Fitting a nanobody to a DUF3221 domain-containing protein

The site on this target, a DUF3221 domain-containing protein from Brachyspira, posed a problem of mixed chemistry. Tyrosines and aliphatic side chains lay alongside lysines and acidic loop residues, so a binder had to cover nonpolar surface without stranding charges away from water. All structures and binding changes described here were computed, not measured.

The target sequence: MKKLIKPFLTIFILISLIACNNTLNKVKGKTYANEQSASIVAFKGKIAYLMMGGMEIGEVELAAKYKNKLVYVKENIDYYYVFILEGNTLYGRYMPLYQIGYIGGIKNIEIDDSFIPLKLVK

The starting nanobody: QLQLVESGGGLVQAGGSLRLSCTASGSADYMGWFRQGPGKEREFVAYINLRNGKTIYADSVKGRFTISRDNAKNTLYLQMNSLKSEDTAVYYCAAERVIDDDIEMVWGKGTRVTVSS

A model of the two together, with the target as the first chain:
Amino acid sequence: MKKLIKPFLTIFILISLIACNNTLNKVKGKTYANEQSASIVAFKGKIAYLMMGGMEIGEVELAAKYKNKLVYVKENIDYYYVFILEGNTLYGRYMPLYQIGYIGGIKNIEIDDSFIPLKLVK
Amino acid sequence: QLQLVESGGGLVQAGGSLRLSCTASGSADYMGWFRQGPGKEREFVAYINLRNGKTIYADSVKGRFTISRDNAKNTLYLQMNSLKSEDTAVYYCAAERVIDDDIEMVWGKGTRVTVSS
Repeated sequence: MKKLIKPFLTIFILISLIACNNTLNKVKGKTYANEQSASIVAFKGKIAYLMMGGMEIGEVELAAKYKNKLVYVKENIDYYYVFILEGNTLYGRYMPLYQIGYIGGIKNIEIDDSFIPLKLVK
Repeated sequence: QLQLVESGGGLVQAGGSLRLSCTASGSADYMGWFRQGPGKEREFVAYINLRNGKTIYADSVKGRFTISRDNAKNTLYLQMNSLKSEDTAVYYCAAERVIDDDIEMVWGKGTRVTVSS
């Protein structure tokens, strides 16, 4: 009993860590959208296409990642674009460039009412 | 490890000018200034993208403050003009590195600016 429980817990912890570290792979090639907010993100990997609030942002580049959180940026735009994956729902928002560093890094970003839920389209 | 050393704080009369400096021991993607007034939370003042030179200012300082840098000296400046009593604060230099695994921010110890009326 203990021997089976120990290996199972170890494997579960490793799978969870791999899954968190592989969030970029989980979204790669996928498109998430919220029709009501006119928001779309299509992931190619470190590059993604983004439309937010009906405004075309265009191609954005991965700046940082932590567990289920991805942060994208575009040169000459004053915002980070933050995506948090929970199950099949992607939560997205934008934040001023200085704000993520100010709060102590991406690990401290939590989903709240400022996030738009985006559903997997394909 | 990246270290930041501020200087240039002091006492100045309202309407006056002051220039803050911040010397960095290494490179960063962004640098900027924050401030904390008496009884207030630390707030954003100005930021510069070190790769392309684009600047961002808080509305309360636009037109009065100018952020700039001297790459040869690895030094960031904040030129503060038309100072007001509400500009009284400890001013902190900050530097940000953007990497695949996190966004790291390093803070200076701060330099005090007091604006007397």

Residues were numbered sequentially along each chain, without an antibody numbering scheme. Each mutant was built on and compared with the parent sequence, meaning the best design up to that point.

Replacing methionine 105 with asparagine was predicted to destabilize the complex greatly. Binder Met105 had rested against Gly101 in a target helix, whereas the mutant could not be placed reliably. Glycine leaves a helix surface exposed, which a long nonpolar side chain may cover better than a short amide.

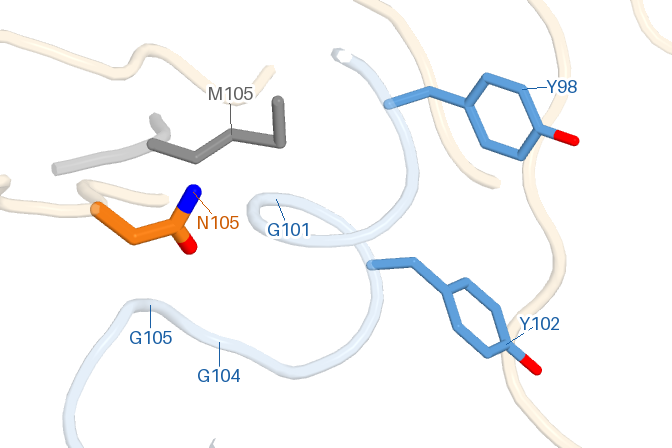
Methionine 105 to asparagine near target Tyr98, Gly101 and Tyr102, with the old side chain gray, the new one orange and target residues blue. Only one of the repeated predictions is pictured each time, with dashes for its possible hydrogen bonds; some don't hold up in repeat predictions, and the text doesn't count them.

Changing glutamate 96 to phenylalanine, valine 98 to isoleucine and isoleucine 103 to leucine deserved a look, because it severely impaired predicted binding. Binder Glu96 had hydrogen-bonded to target Tyr80, Val98 had touched target Ala63, and Ile103 had nestled among target Ala64, Tyr80, Ile100 and Ile106. No dependable arrangement emerged, and the blame could not be divided.

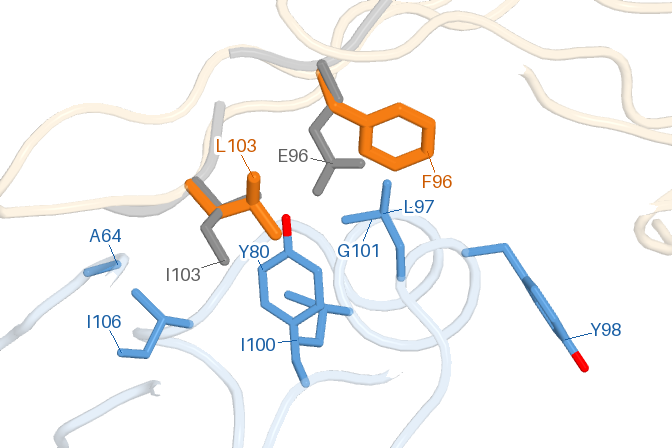
Isoleucine 103 to leucine and glutamate 96 to phenylalanine near target Ala64, Tyr80 and Ile100.

The mutant combining tyrosine 30 to tryptophan, lysine 54 to asparagine and aspartate 102 to tyrosine was expected to bind less avidly than the parent sequence. Binder Tyr30 had leaned on target Leu97, while Lys54 and Asp102 had hydrogen-bonded to the target backbone at Asn76 and Ile106, respectively. The new contacts were too uncertain to interpret.

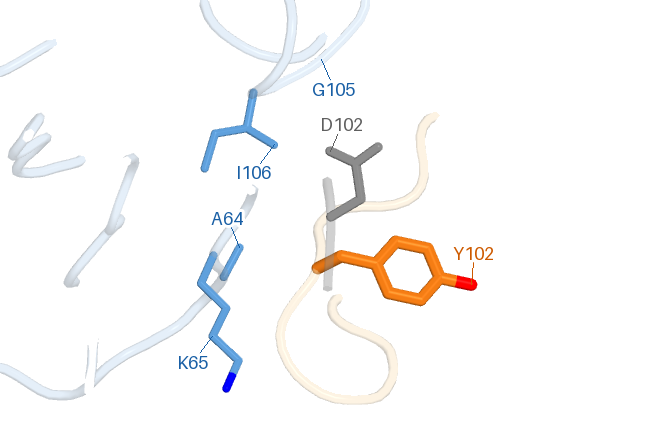
Aspartate 102 to tyrosine near target Ala64, Lys65 and Ile106.

Swapping isoleucine 103 to histidine left a much weaker predicted binder, with no settled position on the target. The pocket lined by target Ala64, Tyr80, Ile100 and Ile106 was largely nonpolar, and probably suited a branched hydrocarbon better than a polar ring.

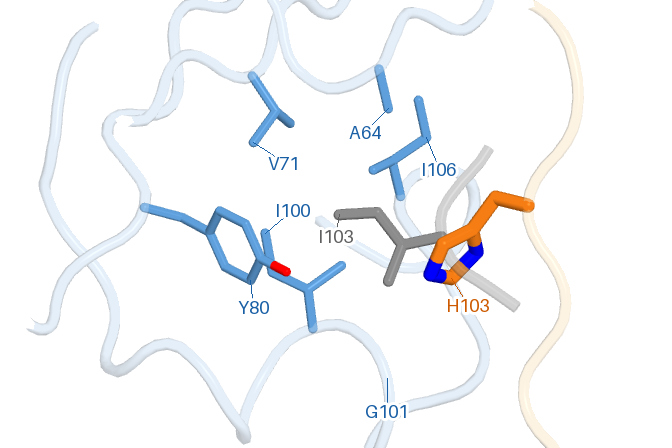
Isoleucine 103 to histidine, overlaid on the parent structure, among target Ala64, Tyr80, Ile100 and Ile106.

Replacing tyrosine 47 with tryptophan left the modelled complex about as stable as before. Either ring lay against target Tyr98, so the larger one apparently added little, and the binder kept Tyr47.

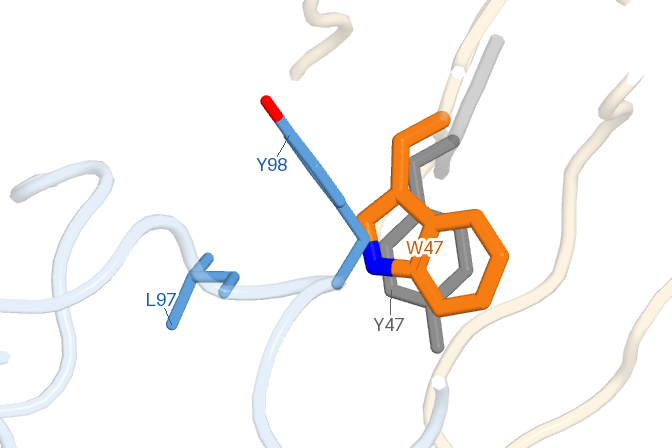
Tyrosine 47 to tryptophan beside target Leu97 and Tyr98.

Lysine 54 to arginine merited attention, because it improved predicted binding. The lysine had hydrogen-bonded to the backbone of target Asn76; the arginine lay against that residue and formed a salt bridge with target Asp78. Its broad, positively charged tip plausibly matched this acidic loop better. This mutant became the parent sequence.

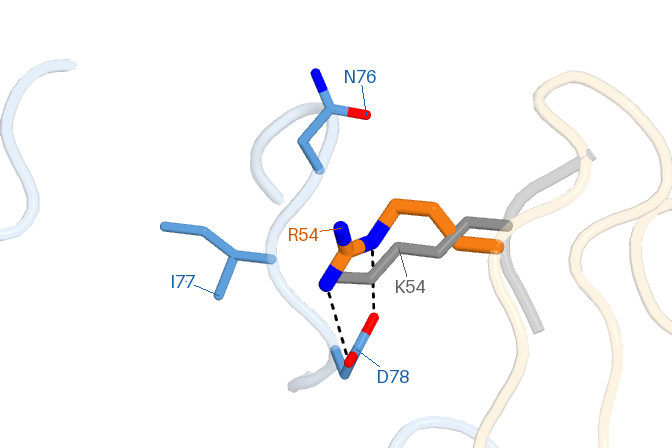
Lysine 54 to arginine beside target Asn76, Ile77 and Asp78.

The methionine 105 to threonine mutant was expected to bind far less avidly than its parent. Methionine had covered target Gly101 and Tyr102, and with threonine no trustworthy complex appeared. Like asparagine, threonine may have been too short and polar for this helix surface.

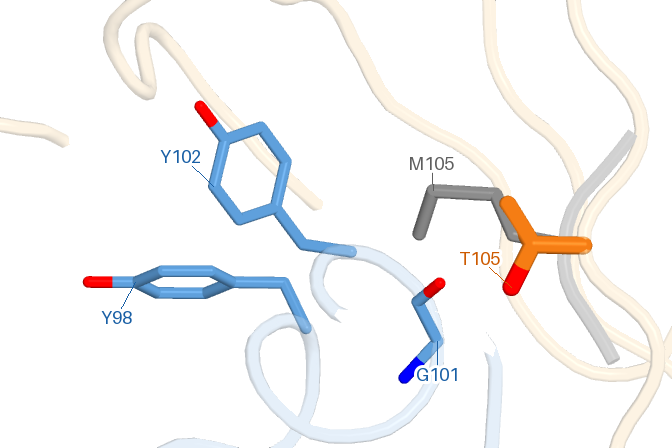
Methionine 105 to threonine, overlaid on the parent structure, near target Gly101 and Tyr102.

Swapping glutamate 96 to leucine made the nanobody a far weaker binder in the prediction. In this parent, Glu96 had hydrogen-bonded to the backbone of target Gly101. The mutant's placement was uncertain, but a leucine side chain cannot accept hydrogen bonds, which suggested that a polar partner mattered here.

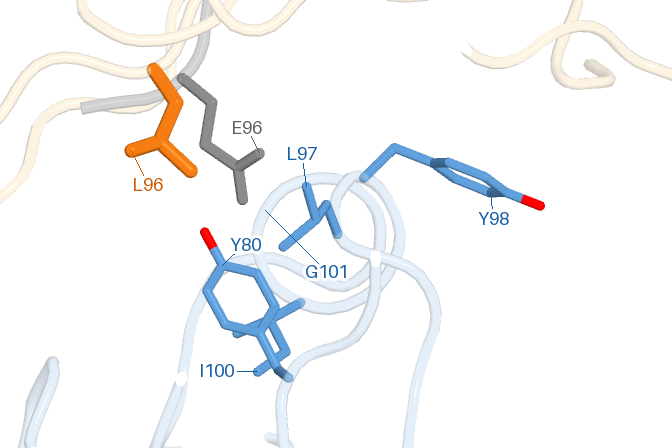
Glutamate 96 to leucine, overlaid on the parent structure, near target Tyr80 and Gly101.

Together, valine 98 to serine, aspartate 101 to tyrosine and isoleucine 103 to threonine strongly destabilized the computed complex, leaving its geometry unresolved. Binder Val98 had touched target Ala63, Asp101 had paired with target Lys65, and Ile103 had met target Tyr80, Ile100 and Ile106. Adding hydroxyls at nonpolar contacts was a possible cause, though no replacement was isolated.

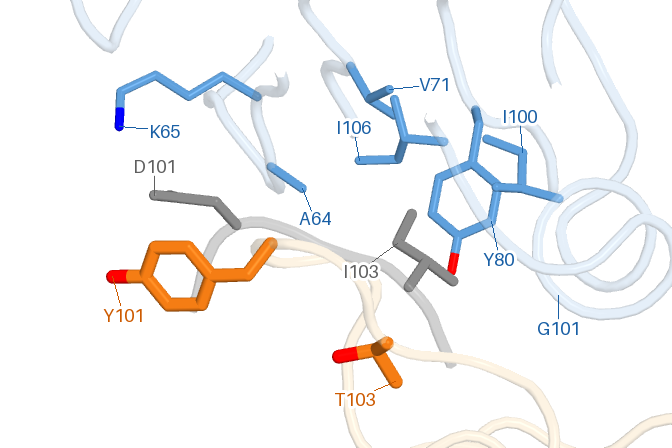
Isoleucine 103 to threonine and aspartate 101 to tyrosine, overlaid on the parent structure, near target Lys65, Tyr80 and Ile100.

The combination of aspartate 29 to asparagine, arginine 51 to histidine and aspartate 102 to glutamate deserved a look, because it greatly improved predicted binding. Position 29 made no consistent contact before or after. Binder His51 rested on target Glu75, which arginine had only grazed. Glu102 gave up the hydrogen bond to target Ile106 and merely brushed target Ala64, while neighbouring Asp101 gained a backbone-to-backbone hydrogen bond with target Lys65. The binder loop may have settled better against that target strand. All three replacements were carried forward.

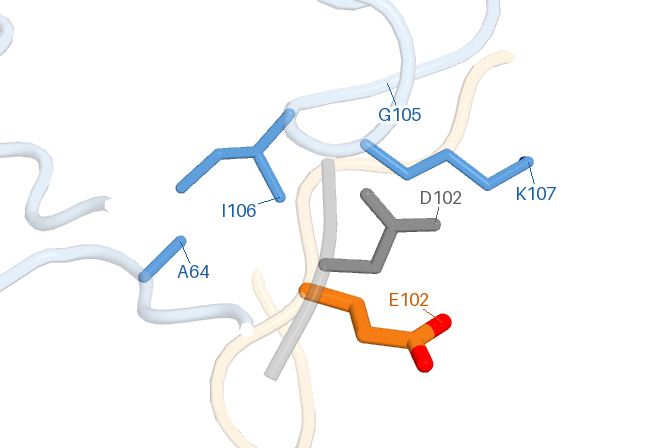
Aspartate 102 to glutamate near target Ala64, Gly105 and Ile106.

Reverting histidine 51 to arginine left predicted stability essentially unchanged. Arginine now formed a salt bridge with target Glu75, and contacts appeared elsewhere, including a hydrogen bond from binder Arg54 to the backbone of target Asn76. The preceding gain therefore probably owed more to position 29, position 102 or both. His51 stayed.

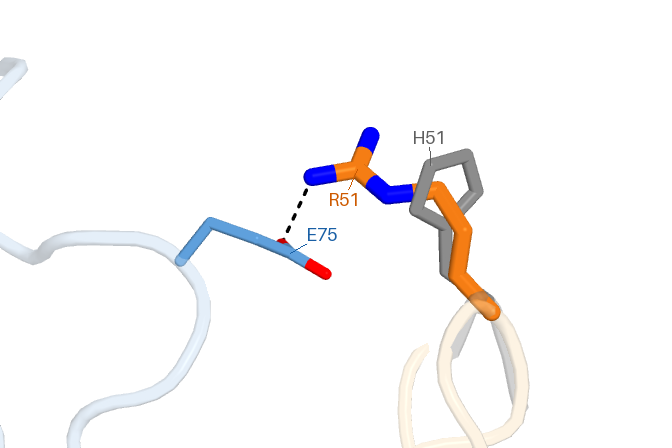
Histidine 51 to arginine beside target Glu75.

Swapping aspartate 101 to tyrosine, this time alone, gave a stronger predicted binder. The salt bridge to target Lys65 disappeared, but the backbone hydrogen bond survived. The tyrosine spread across target Lys46, Leu62, Ala64 and Lys65 and hydrogen-bonded to Lys46. Lysines have long hydrocarbon stems, and covering them apparently repaid the lost charge pair. This replacement, earlier part of a losing combination, joined the parent sequence.

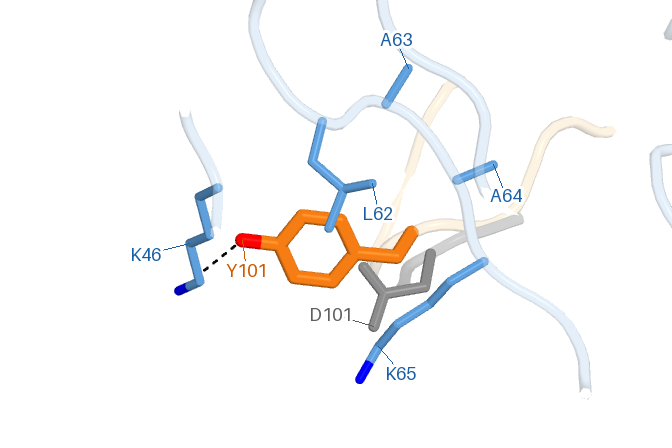
Aspartate 101 to tyrosine among target Lys46, Leu62, Ala64 and Lys65.

Replacing valine 98 with isoleucine made little difference to the stability of the modelled complex. Isoleucine kept the contact with target Ala63 and also reached target Tyr80, without evident benefit. The binder retained Val98.

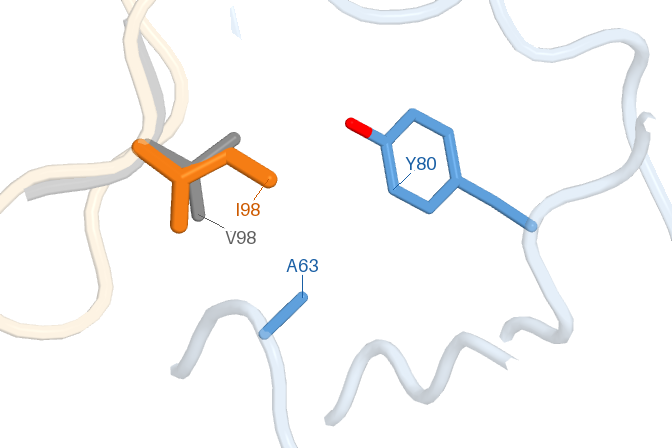
Valine 98 to isoleucine beside target Ala63 and Tyr80.

Changing isoleucine 56 to tyrosine, tyrosine 101 to glutamate and isoleucine 103 to leucine merited attention, because it sharply impaired predicted binding. Binder Ile56 had touched target Asp78, Tyr101 had covered the patch around target Lys65, and Ile103 had fitted against target Ala64, Tyr80 and Ile100. Losing the ring or reshaping the pocket residue could have hurt, but no reliable structure distinguished the causes.

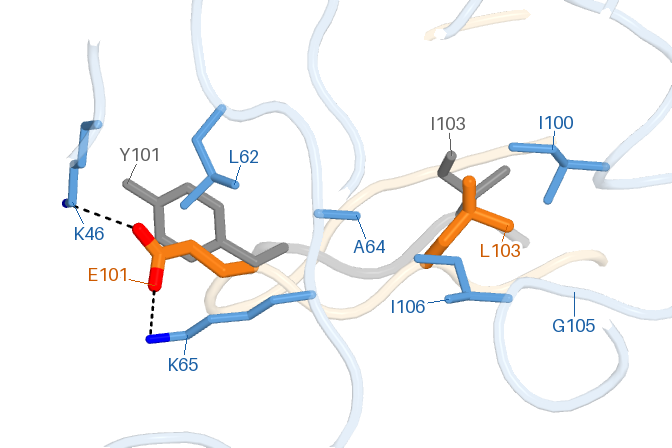
Tyrosine 101 to glutamate and isoleucine 103 to leucine near target Lys46, Ala64, Lys65 and Ile100.

The mutant carrying tyrosine 30 to glutamate, asparagine 52 to arginine and glutamate 102 to phenylalanine was expected to bind much less avidly than the parent sequence, and its orientation was unclear. Binder Glu102 had only skimmed target Ala63 and Ala64. More seemed at stake with Tyr30, which had contacted target Leu97, and Asn52, which had hydrogen-bonded to target Glu75 and Asn76, although neither was tested alone.

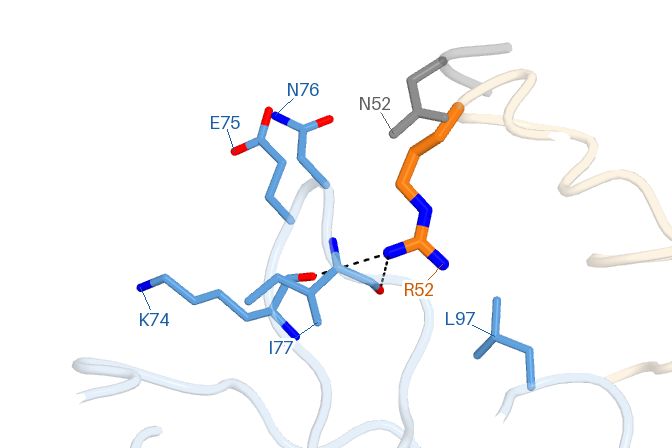
Asparagine 52 to arginine near target Lys74, Glu75 and Asn76.

Swapping methionine 105 to histidine produced a far weaker predicted binder. Methionine had again lain on target Gly101, while the histidine could not be located with confidence. Histidine is fairly bulky, so the position seemed to need flexibility or nonpolar character beyond size alone.

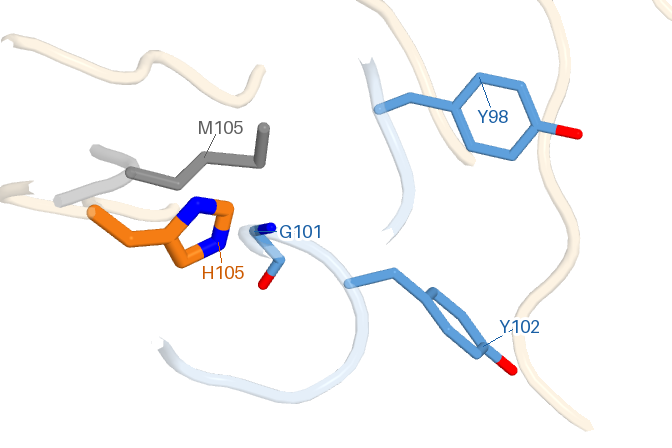
Methionine 105 to histidine near target Tyr98, Gly101 and Tyr102.

Together, isoleucine 56 to tyrosine, valine 98 to isoleucine and methionine 105 to threonine greatly destabilized the computed complex. Binder Tyr56 added a hydrogen bond to target Asp78, while Ile98 and Thr105 still touched target Ala63 and Gly101, respectively. Elsewhere, binder Asn49 and Tyr30 gained contacts, but Phe34 lost target Tyr98, Arg42 stopped leaning on target Tyr102, and Asn52 lost its bond to target Glu75. These mixed shifts did not clearly explain the drop. Thr105 was the likeliest cause, having fared badly alone.

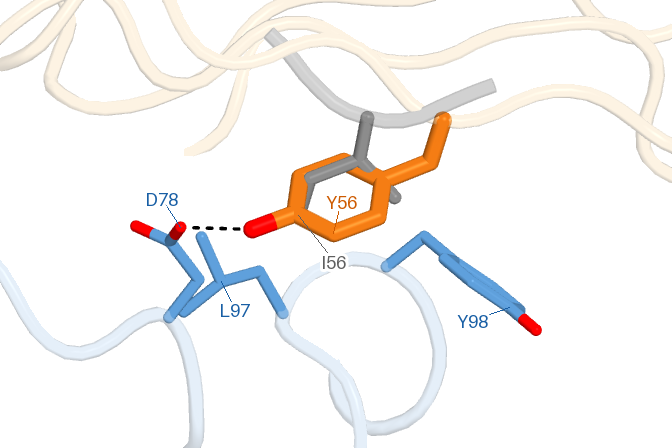
Isoleucine 56 to tyrosine near target Asp78, Leu97 and Tyr98.

The best design overall carried aspartate 29 to asparagine, arginine 51 to histidine, lysine 54 to arginine, aspartate 101 to tyrosine and aspartate 102 to glutamate. Its interface was modelled with confidence, and its predicted binding was far better than that of the starting nanobody.

Its sequence: QLQLVESGGGLVQAGGSLRLSCTASGSANYMGWFRQGPGKEREFVAYINLHNGRTIYADSVKGRFTISRDNAKNTLYLQMNSLKSEDTAVYYCAAERVIDYEIEMVWGKGTRVTVSS

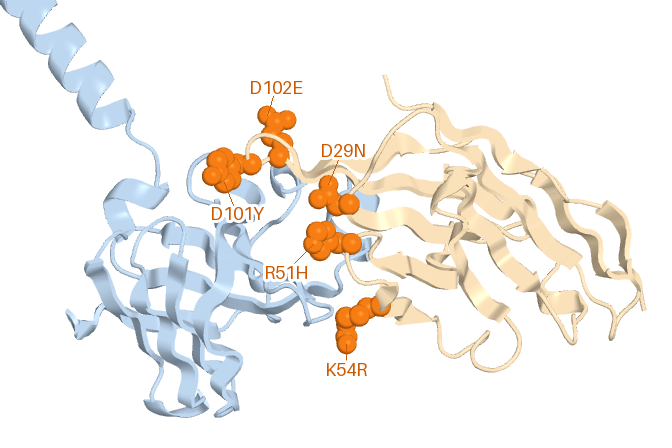
The whole final complex, with the target pale blue, the binder pale orange and side chains that differ from the start as orange spheres.

The predictions favored a binder with a nonpolar core: Ile103 against target Ala64, Tyr80 and Ile100, and Met105 over target Gly101, with Glu96 supplying a hydrogen-bond acceptor nearby. Binder aromatics at 30, 34, 44, 47 and 107 covered target Leu97, Tyr98 and Tyr102, although only position 47 was varied alone. Around that core, the preferred residues were arginine at 54 to pair with target Asp78, tyrosine at 101 to lie across target Lys46 and Lys65, and Asn29 with Glu102, whose effects were never separated. Positions 47, 51 and 98 tolerated tryptophan, arginine and isoleucine, respectively. The predictions argued against polar replacements at 103 or 105, against a nonpolar one at 96, and against assuming that an added contact meant a better design.